# Shaping a helical minibinder to an F-box protein

The site on this F-box domain-containing protein from Euthyneura posed a mixed chemical problem: hydrophobic side chains lay among charged and polar ones, so a binder had to cover the former without stranding the latter. The starting design was an 82-residue minibinder with three helices.

Target: MAKSTRSWAEICEPWINKEDGSLYQRTCVAPAPSKDFLQIFITVDQIIFRIWRILPPTRADANQHPVEMKSNYTDFPDDDRMRGEIVRNLGEKELNYIDALIGGHIDYLNRLSRKVLLRIIFNLDLTSILKLSQVSKMFRELGSCDAVWSKIYMDHTTQPITHELLMLTDQQGWKEVFFMNRIQLQKFLHRQQEKTSKSNKKT

Starting binder: MSLREQLEELLERRREDSRRLHEALERLGFSPELGALAERIEEAIKESKSEEALEDMEEIVEAYEKLVEAFEKVAEELEEAS

Structure prediction before any mutation:
């Protein structure tokens, strides 16, 4: 209740997709038999559910626009039609997720959960992360994540992050660079520096 | 201690750790997606048939306990920031 003096828009800002303004977006194909294309799209103040109906091929005037339902946060709990369509097409778990998100008291779901998970992972030693990855697809994905490995690398190095290192990590990934031995790493960095020097000479 | 007793002890630790994790997740508002992790660990412990396999499972349970502690720590940090 008294945890934040920030507005909802300010709280959401780090999680807003800059291209479309969404706080949350999910697209999928409805279960058989319909196979309709579905989109849930949530902004800081609206919930939007779109359905592109898959029409039989014999319809020359195929629908170009989705069926669109919109609700604001205040009206959504009472919008039985929209809520029913979400459950029918996406399931009750999705509806519960949406209710929690617009209620503001849970912390931003999979994206916020991923940021919180990264904070949690940064409290774990590398050995624990590797052990958990043996039994969890989620930790296996996080254990291959460049954000995690760049943090691990930076925690274990005293050297500045050079342009040549960034080029190498862009090609190989931070995890692979972390496990390079010192001689191997110096060879790769030296070759990249020589390429840059030769390129500048030729221009 | 027998292999069966070691197995039952690991299951009890994991189940208590899962109760702690559930409480921390509720404080964070996080989905219980991590419940599948607890189920996989429990299944792996039950399938362990040697002392070597149980030693591996003990290491995994210890990692799970550290995960629970990390969740509790982050939950406390977020509550204190309010």
């Amino acid at each position: 209740m008294a945890k934040s003096t920030r507005s909802w828009a300010e709280i959401c800002e780090p999680w807003i997709n800059k291209e479309d303004g969404s706080l949350y977006q999910r697209t999928c194909v409805a279960p058989a038999p319909s196979k309709d294309f579905l989109q849930i799209f949530i902004t800081v103040d609206q919930i939007i559910f779109r359905i592109w109906r898959i029409l039989p091929p014999t319809r020359a005037d195929a629908n170009q626009h989705p069926v669109e339902m919109k609700s604001n946060y205040t009206d959504f709990p009472d919008d039985d039609r929209m809520r029913g369509e979400i459950v029918r097409n996406l399931g009750e778990k999705e509806l519960n997720y949406i209710d929690a998100l617009i209620g503001g008291h849970i912390d931003y779901l999979n994206r916020l959960s991923r940021k919180v998970l990264l904070r949690i992972i940064f409290n774990l030693d590398l050995t624990s992360i590797l052990k958990l990855s043996q039994v969890s697809k989620m930790f296996r994905e996080l254990g291959s994540c460049d954000a995690v490995w760049s943090k691990i690398y930076m925690d274990h190095t005293t050297q500045p992050i050079t342009h040549e290192l960034l080029m190498l990590t862009d090609q190989q990934g931070w995890k692979e660079v972390f496990f390079m031995n010192r001689i191997q790493l110096q060879k790769f960095l030296h070759r990249q520096q020589e390429k840059t020097s030769k390129s500048n000479k030729k221009t | 201690m027998s292999l069966r007793e070691q197995l039952e002890e690991l299951l009890e630790r994991r189940r208590e750790d899962s109760r702690r994790l559930h409480e921390a997740l509720e404080r964070l508002g996080f989905s219980p997606e991590l419940g599948a992790l607890a189920e996989r660990i429990e299944e792996a412990i039950k399938e362990s048939k040697s002392e070597e396999a149980l030693e591996d499972m003990e290491e995994i349970v210890e990692a799970y306990e550290k995960l629970v502690e990390a969740f509790e720590k982050v939950a406390e940090e977020l509550e204190e920031a309010s």

Every structure and effect on binding described here was computed, not measured. Each mutant was compared with the baseline, the best design up to that point.

## 1. R40F/L67G/S82W

Think of R40F/L67G/S82W as a predicted downgrade to binding. On helix 3, the binder's L67 had rested against target L124, L132 and F139, whereas R40 only grazed the target and S82 made no lasting contact. The mutant could not be placed reliably. Glycine plausibly removed hydrophobic packing and loosened the helix.

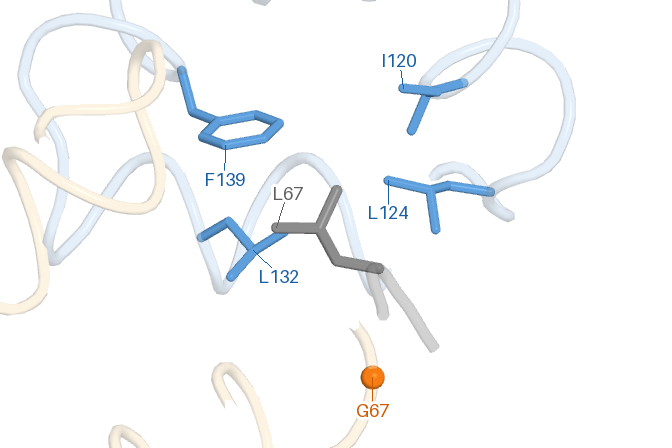
L67G on the earlier pose near target I120, L124, L132 and F139, with the old side chain gray, the new orange and target residues blue. Only one of the repeated predictions is pictured each time, with dashes for its possible hydrogen bonds; the discussion ignores those that don't recur across predictions.

## 2. L28N/E77Q/L78F

Modeled next was L28N/E77Q/L78F, which appeared to impair binding. The binder's E77 had formed a salt bridge with target R119, which L78 brushed; L28 lay off the interface. Neutral glutamine cannot keep that charge pairing, though with no dependable pose the cause remained uncertain.

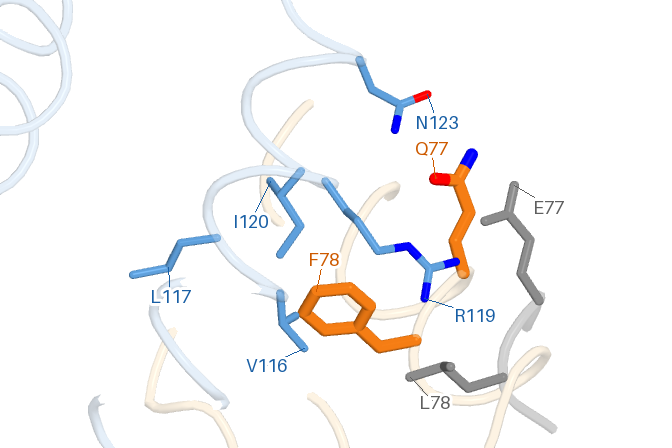
L78F and E77Q on the earlier pose, beside target V116, L117, R119, I120 and N123.

## 3. R40V/F71L/L78P

In the prediction, R40V/F71L/L78P compromised binding, and no trustworthy pose emerged. The binder's F71 had packed against target I120, while R40 and L78 were marginal contacts. Losing the aromatic ring or putting proline into helix 3 could each have contributed.

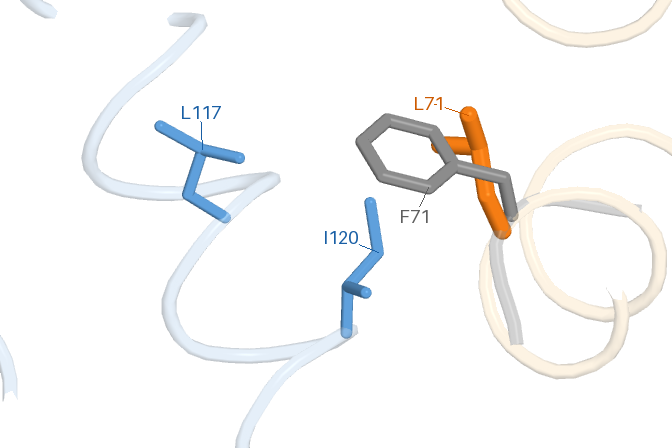
F71L on the earlier pose, near target L117 and I120.

## 4. E9R/R14L/L34P

E9R/R14L/L34P amounted to a roughly neutral change in predicted binding, and the baseline stayed. Neither helix 1 position engaged the target before or after. In the loop, the binder's L34 had touched target M138, but proline found no partner. As the pose shifted, binder L21 and L25 reached target Y108 and binder F71 reached target L112, perhaps offsetting that loss.

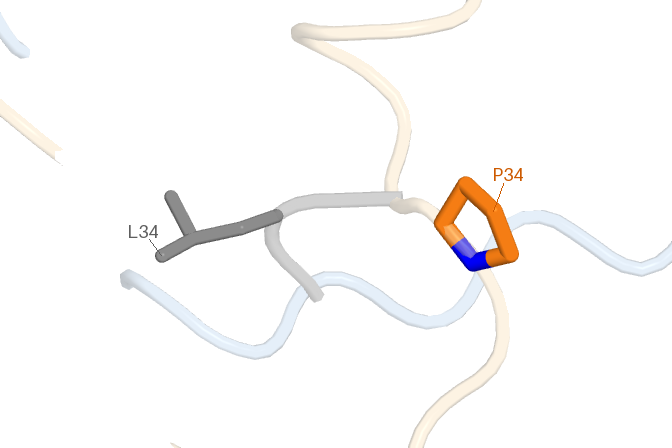
L34P, with the old binder laid onto the new pose and no target residue close enough to draw.

## 5. L37V/L67I/F71Q

When L37V/L67I/F71Q was modeled, it appeared to weaken binding. All three binder positions had made hydrophobic contacts: L37 with target V135 and F139, L67 with target L124, L132 and F139, and F71 with target I120. The mutant's placement was unresolved, but beta-branched replacements and a polar amide probably suited this greasy surface less well.

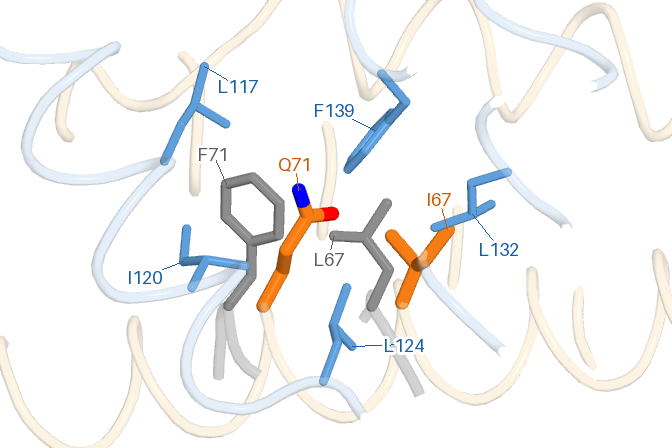
L67I and F71Q on the earlier pose, with target L117, I120, L124, L132 and F139.

## 6. L34F/I41R/L67A

By the calculation, L34F/I41R/L67A reduced binding and left no reliable pose. It altered the binder's contact with target M138, put a charge where I41 had met target V135, and shortened L67. Glycine, isoleucine and alanine at 67 had all accompanied losses, suggesting that leucine's reach and shape mattered, although none was tested alone.

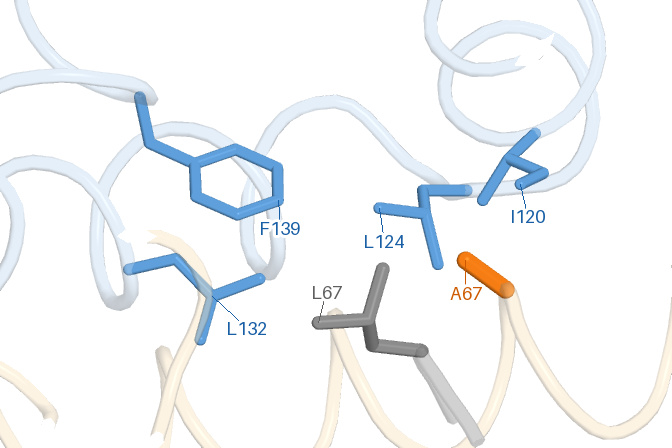
L67A on the earlier pose, facing target I120, L124, L132 and F139.

## 7. L7R/E33G/L34P

Think of L7R/E33G/L34P as a large predicted upgrade to binding; it became the baseline. In a shifted pose, the binder's P34 packed against target W8, I11 and W15, replacing leucine's contact with M138. Binder position 33, previously unengaged, made a backbone hydrogen bond to target Y108, while position 7 stayed off the interface. Binder H22, L25 and F30 also gained contacts with target W15, Y108 and R111, respectively.

L34P had brought no gain in mutant 4, so context evidently mattered. Flexible glycine beside rigid proline may have let the loop turn toward the aromatic patch.

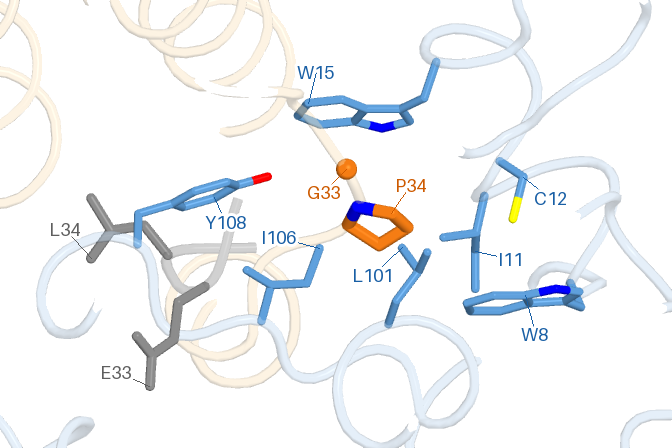
L34P and E33G, with the old binder laid onto the new pose, near target W8, I11, C12, W15, L101, I106 and Y108.

## 8. H22D/P34F/K73H

The modeled effect of H22D/P34F/K73H was a severe impairment of binding. The binder's D22 lost histidine's contact with target W15, and F34 left proline's patch to skim target H105, I106 and D107. Binder H73 touched target N123 without lysine's hydrogen bond. The pose moved and the loop's bond to target Y108 disappeared, so several losses probably added up.

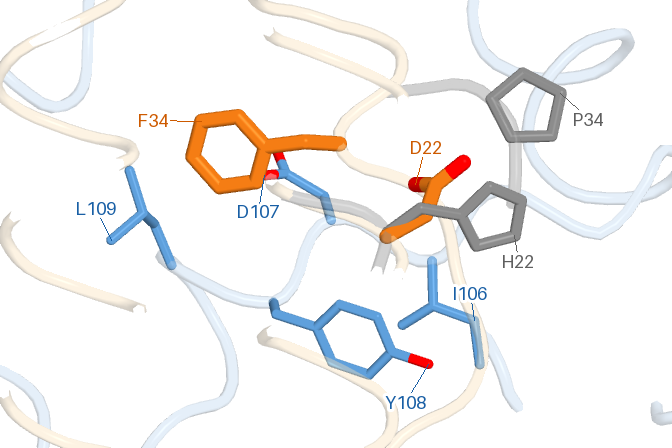
P34F and H22D, with the old binder laid onto the new pose, near target I106, D107, Y108 and L109.

## 9. P34G/E42D/V74F

In the prediction, P34G/E42D/V74F compromised binding. The binder's F74 added target V116 to valine's contacts with R119 and I120, while D42 lost a faint touch on target R6. Binder G34 only grazed target H105 through Y108 in the altered pose. Losing proline's packing and rigidity may have outweighed the added contacts.

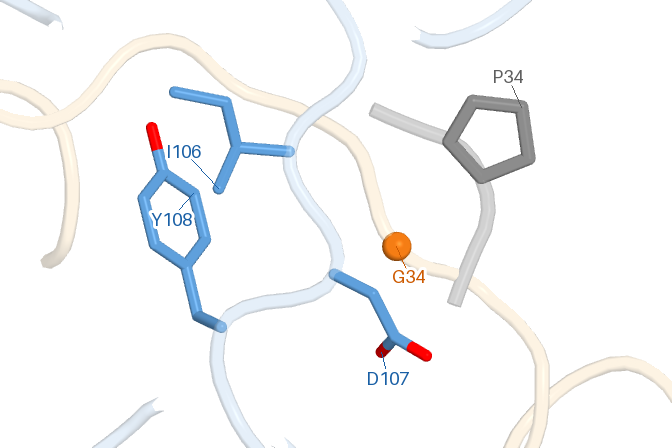
P34G, with the old binder laid onto the new pose, beside target I106, D107 and Y108.

## 10. R14Q/P34V/I60V

R14Q/P34V/I60V counted as a steep downgrade in predicted binding. Replacing binder R14 removed a like charge near target R6, but V34 merely brushed target I11 and Y108, and the shorter V60 kept target K131 while losing V135. Binder L37 also left target L132. A new salt bridge between binder D56 and target K131 apparently could not repay the thinner packing.

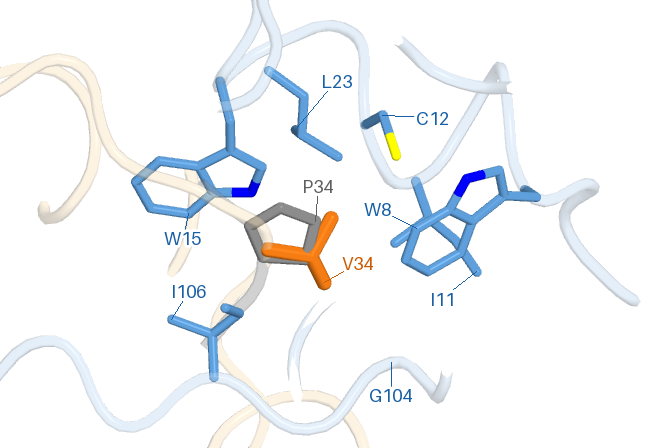
P34V among target W8, I11, C12, W15, L23, G104 and I106.

## 11. P34M/E43R/I60M

As modeled, P34M/E43R/I60M appeared to impair binding. The binder's M60 preserved contact with target K131 and V135, but M34 had no stable partner and R43 lost glutamate's contact with target K3. The binder shifted, giving up packing on target W15 and the bond to Y108. With large, small and flexible replacements all faring worse, proline's effect on loop shape seemed a likely common factor.

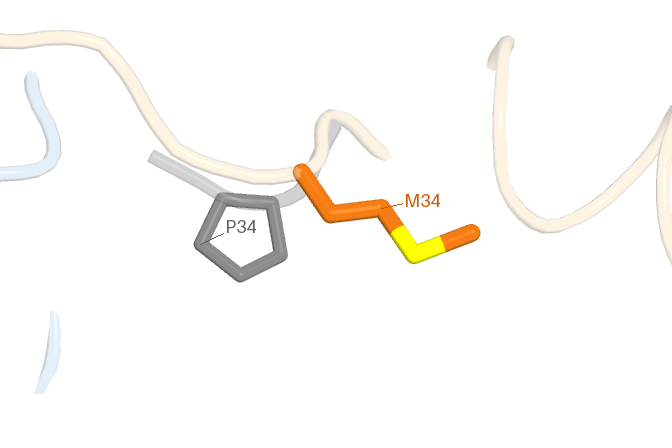
P34M, with the old binder laid onto the new pose and no target residue within drawing range.

## 12. F30D/A63E/K73F

By the calculation, F30D/A63E/K73F sharply compromised binding, leaving no credible pose. The binder's F30 had lain against target R111 and L112, A63 against target S128 and L132, and K73 had hydrogen-bonded to target N123. Carboxylates beside the two leucines would be costly to desolvate, and phenylalanine could not supply lysine's hydrogen bond.

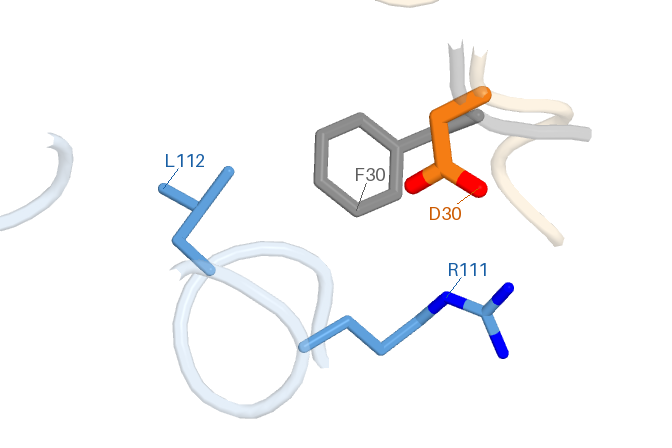
F30D on the earlier pose, next to target R111 and L112.

## 13. F30Y/P32K/E39M

Think of F30Y/P32K/E39M as a loss in predicted binding. The binder's Y30 kept target L112 and traded R111 for W15, while K32 gave up proline's packing on that tryptophan. Binder M39 only grazed target A100, where glutamate had paired with target R6 and touched I11. Binder P34 also slid off target W8 and W15, suggesting a less well seated loop.

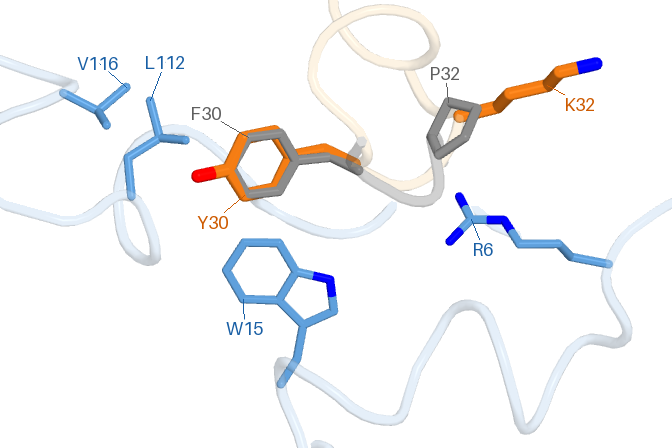
F30Y and P32K, with the old binder laid onto the new pose, near target R6, W15, L112 and V116.

## 14. E39D/D56N/A70S

Modeling indicated that E39D/D56N/A70S greatly enhanced binding, and it became the baseline. The binder's D39 formed a salt bridge with target K93 instead of R6. Binder N56 hydrogen-bonded to target K131 and Q134, where aspartate had lacked a steady contact. Binder S70 kept alanine's packing on target I120 and added hydrogen bonds to that residue's backbone and to N123.

The pose changed too: binder S31 and G33 made backbone-to-backbone bonds with target I106, P34 met target A100, and binder H22 and P32 left target W15. Short polar side chains seemed to suit these partners, but no substitution could be credited individually.

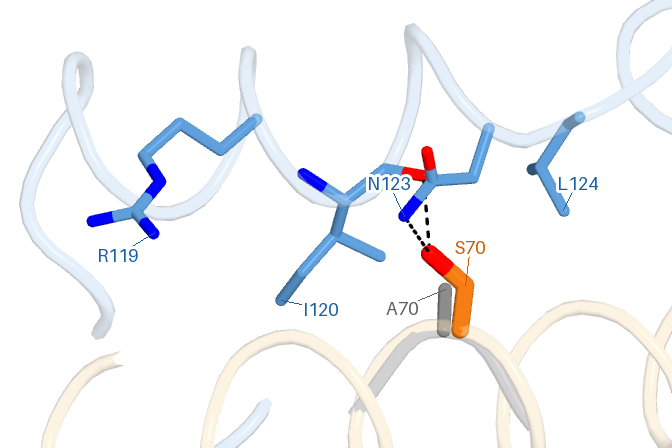
A70S, with the old binder laid onto the new pose, by target R119, I120, N123 and L124.

## 15. L28E/F30W/S70D

In the prediction, L28E/F30W/S70D weakened binding. Binder position 28 stayed unengaged, and W30 added target W15 to phenylalanine's contact with Y108. Binder D70 still touched target N123 but lost serine's hydrogen bonds and its packing on I120. A carboxylate cannot donate to a backbone carbonyl, which may explain why new loop contacts did not compensate.

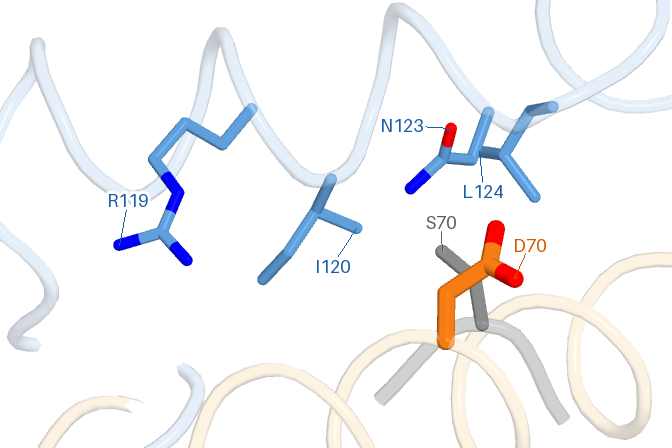
S70D beside target R119, I120, N123 and L124.

## What the predictions favored

The best design was mutant 14, carrying L7R/E33G/L34P/E39D/D56N/A70S, with a confidently modeled interface and far better predicted binding than the start.

Final binder: MSLREQREELLERRREDSRRLHEALERLGFSPGPGALADRIEEAIKESKSEEALENMEEIVEAYEKLVESFEKVAEELEEAS

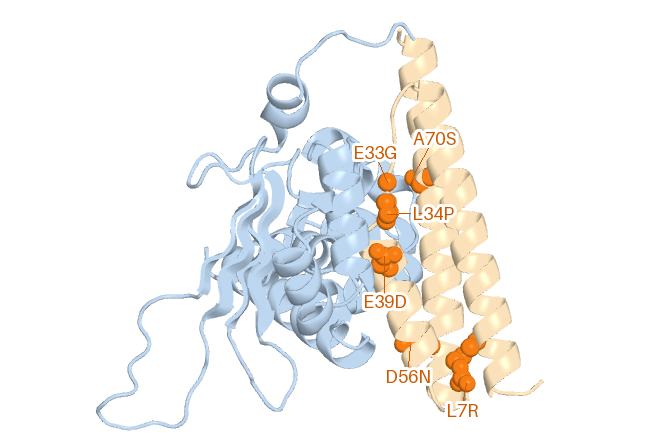
The final complex, with the target pale blue, the binder pale orange and side chains that differ from the start as orange spheres.

The predictions favored a hydrophobic center: binder L37, I41 and I60 on target V135, L67 on target L132 and F139, and F71 and V74 on target I120, with a small A63 against target L132. In the loop, they favored an aromatic residue at 30 on target Y108, and G33 with P34, the backbone bonding to target I106.

Around that center, they favored acidic binder residues at 39 and 42 for target K93, at 59 for target K131 and at 77 for target R119, with binder K66 opposite target D125. Neutral hydrogen-bond donors suited binder positions 56 (asparagine) and 70 (serine).

Since substitutions always came in groups, the cautions are inferences. The predictions argued against shrinking or charging the hydrophobic center, replacing P34 once the loop was seated, and putting a carboxylate at binder position 30, 63 or 70.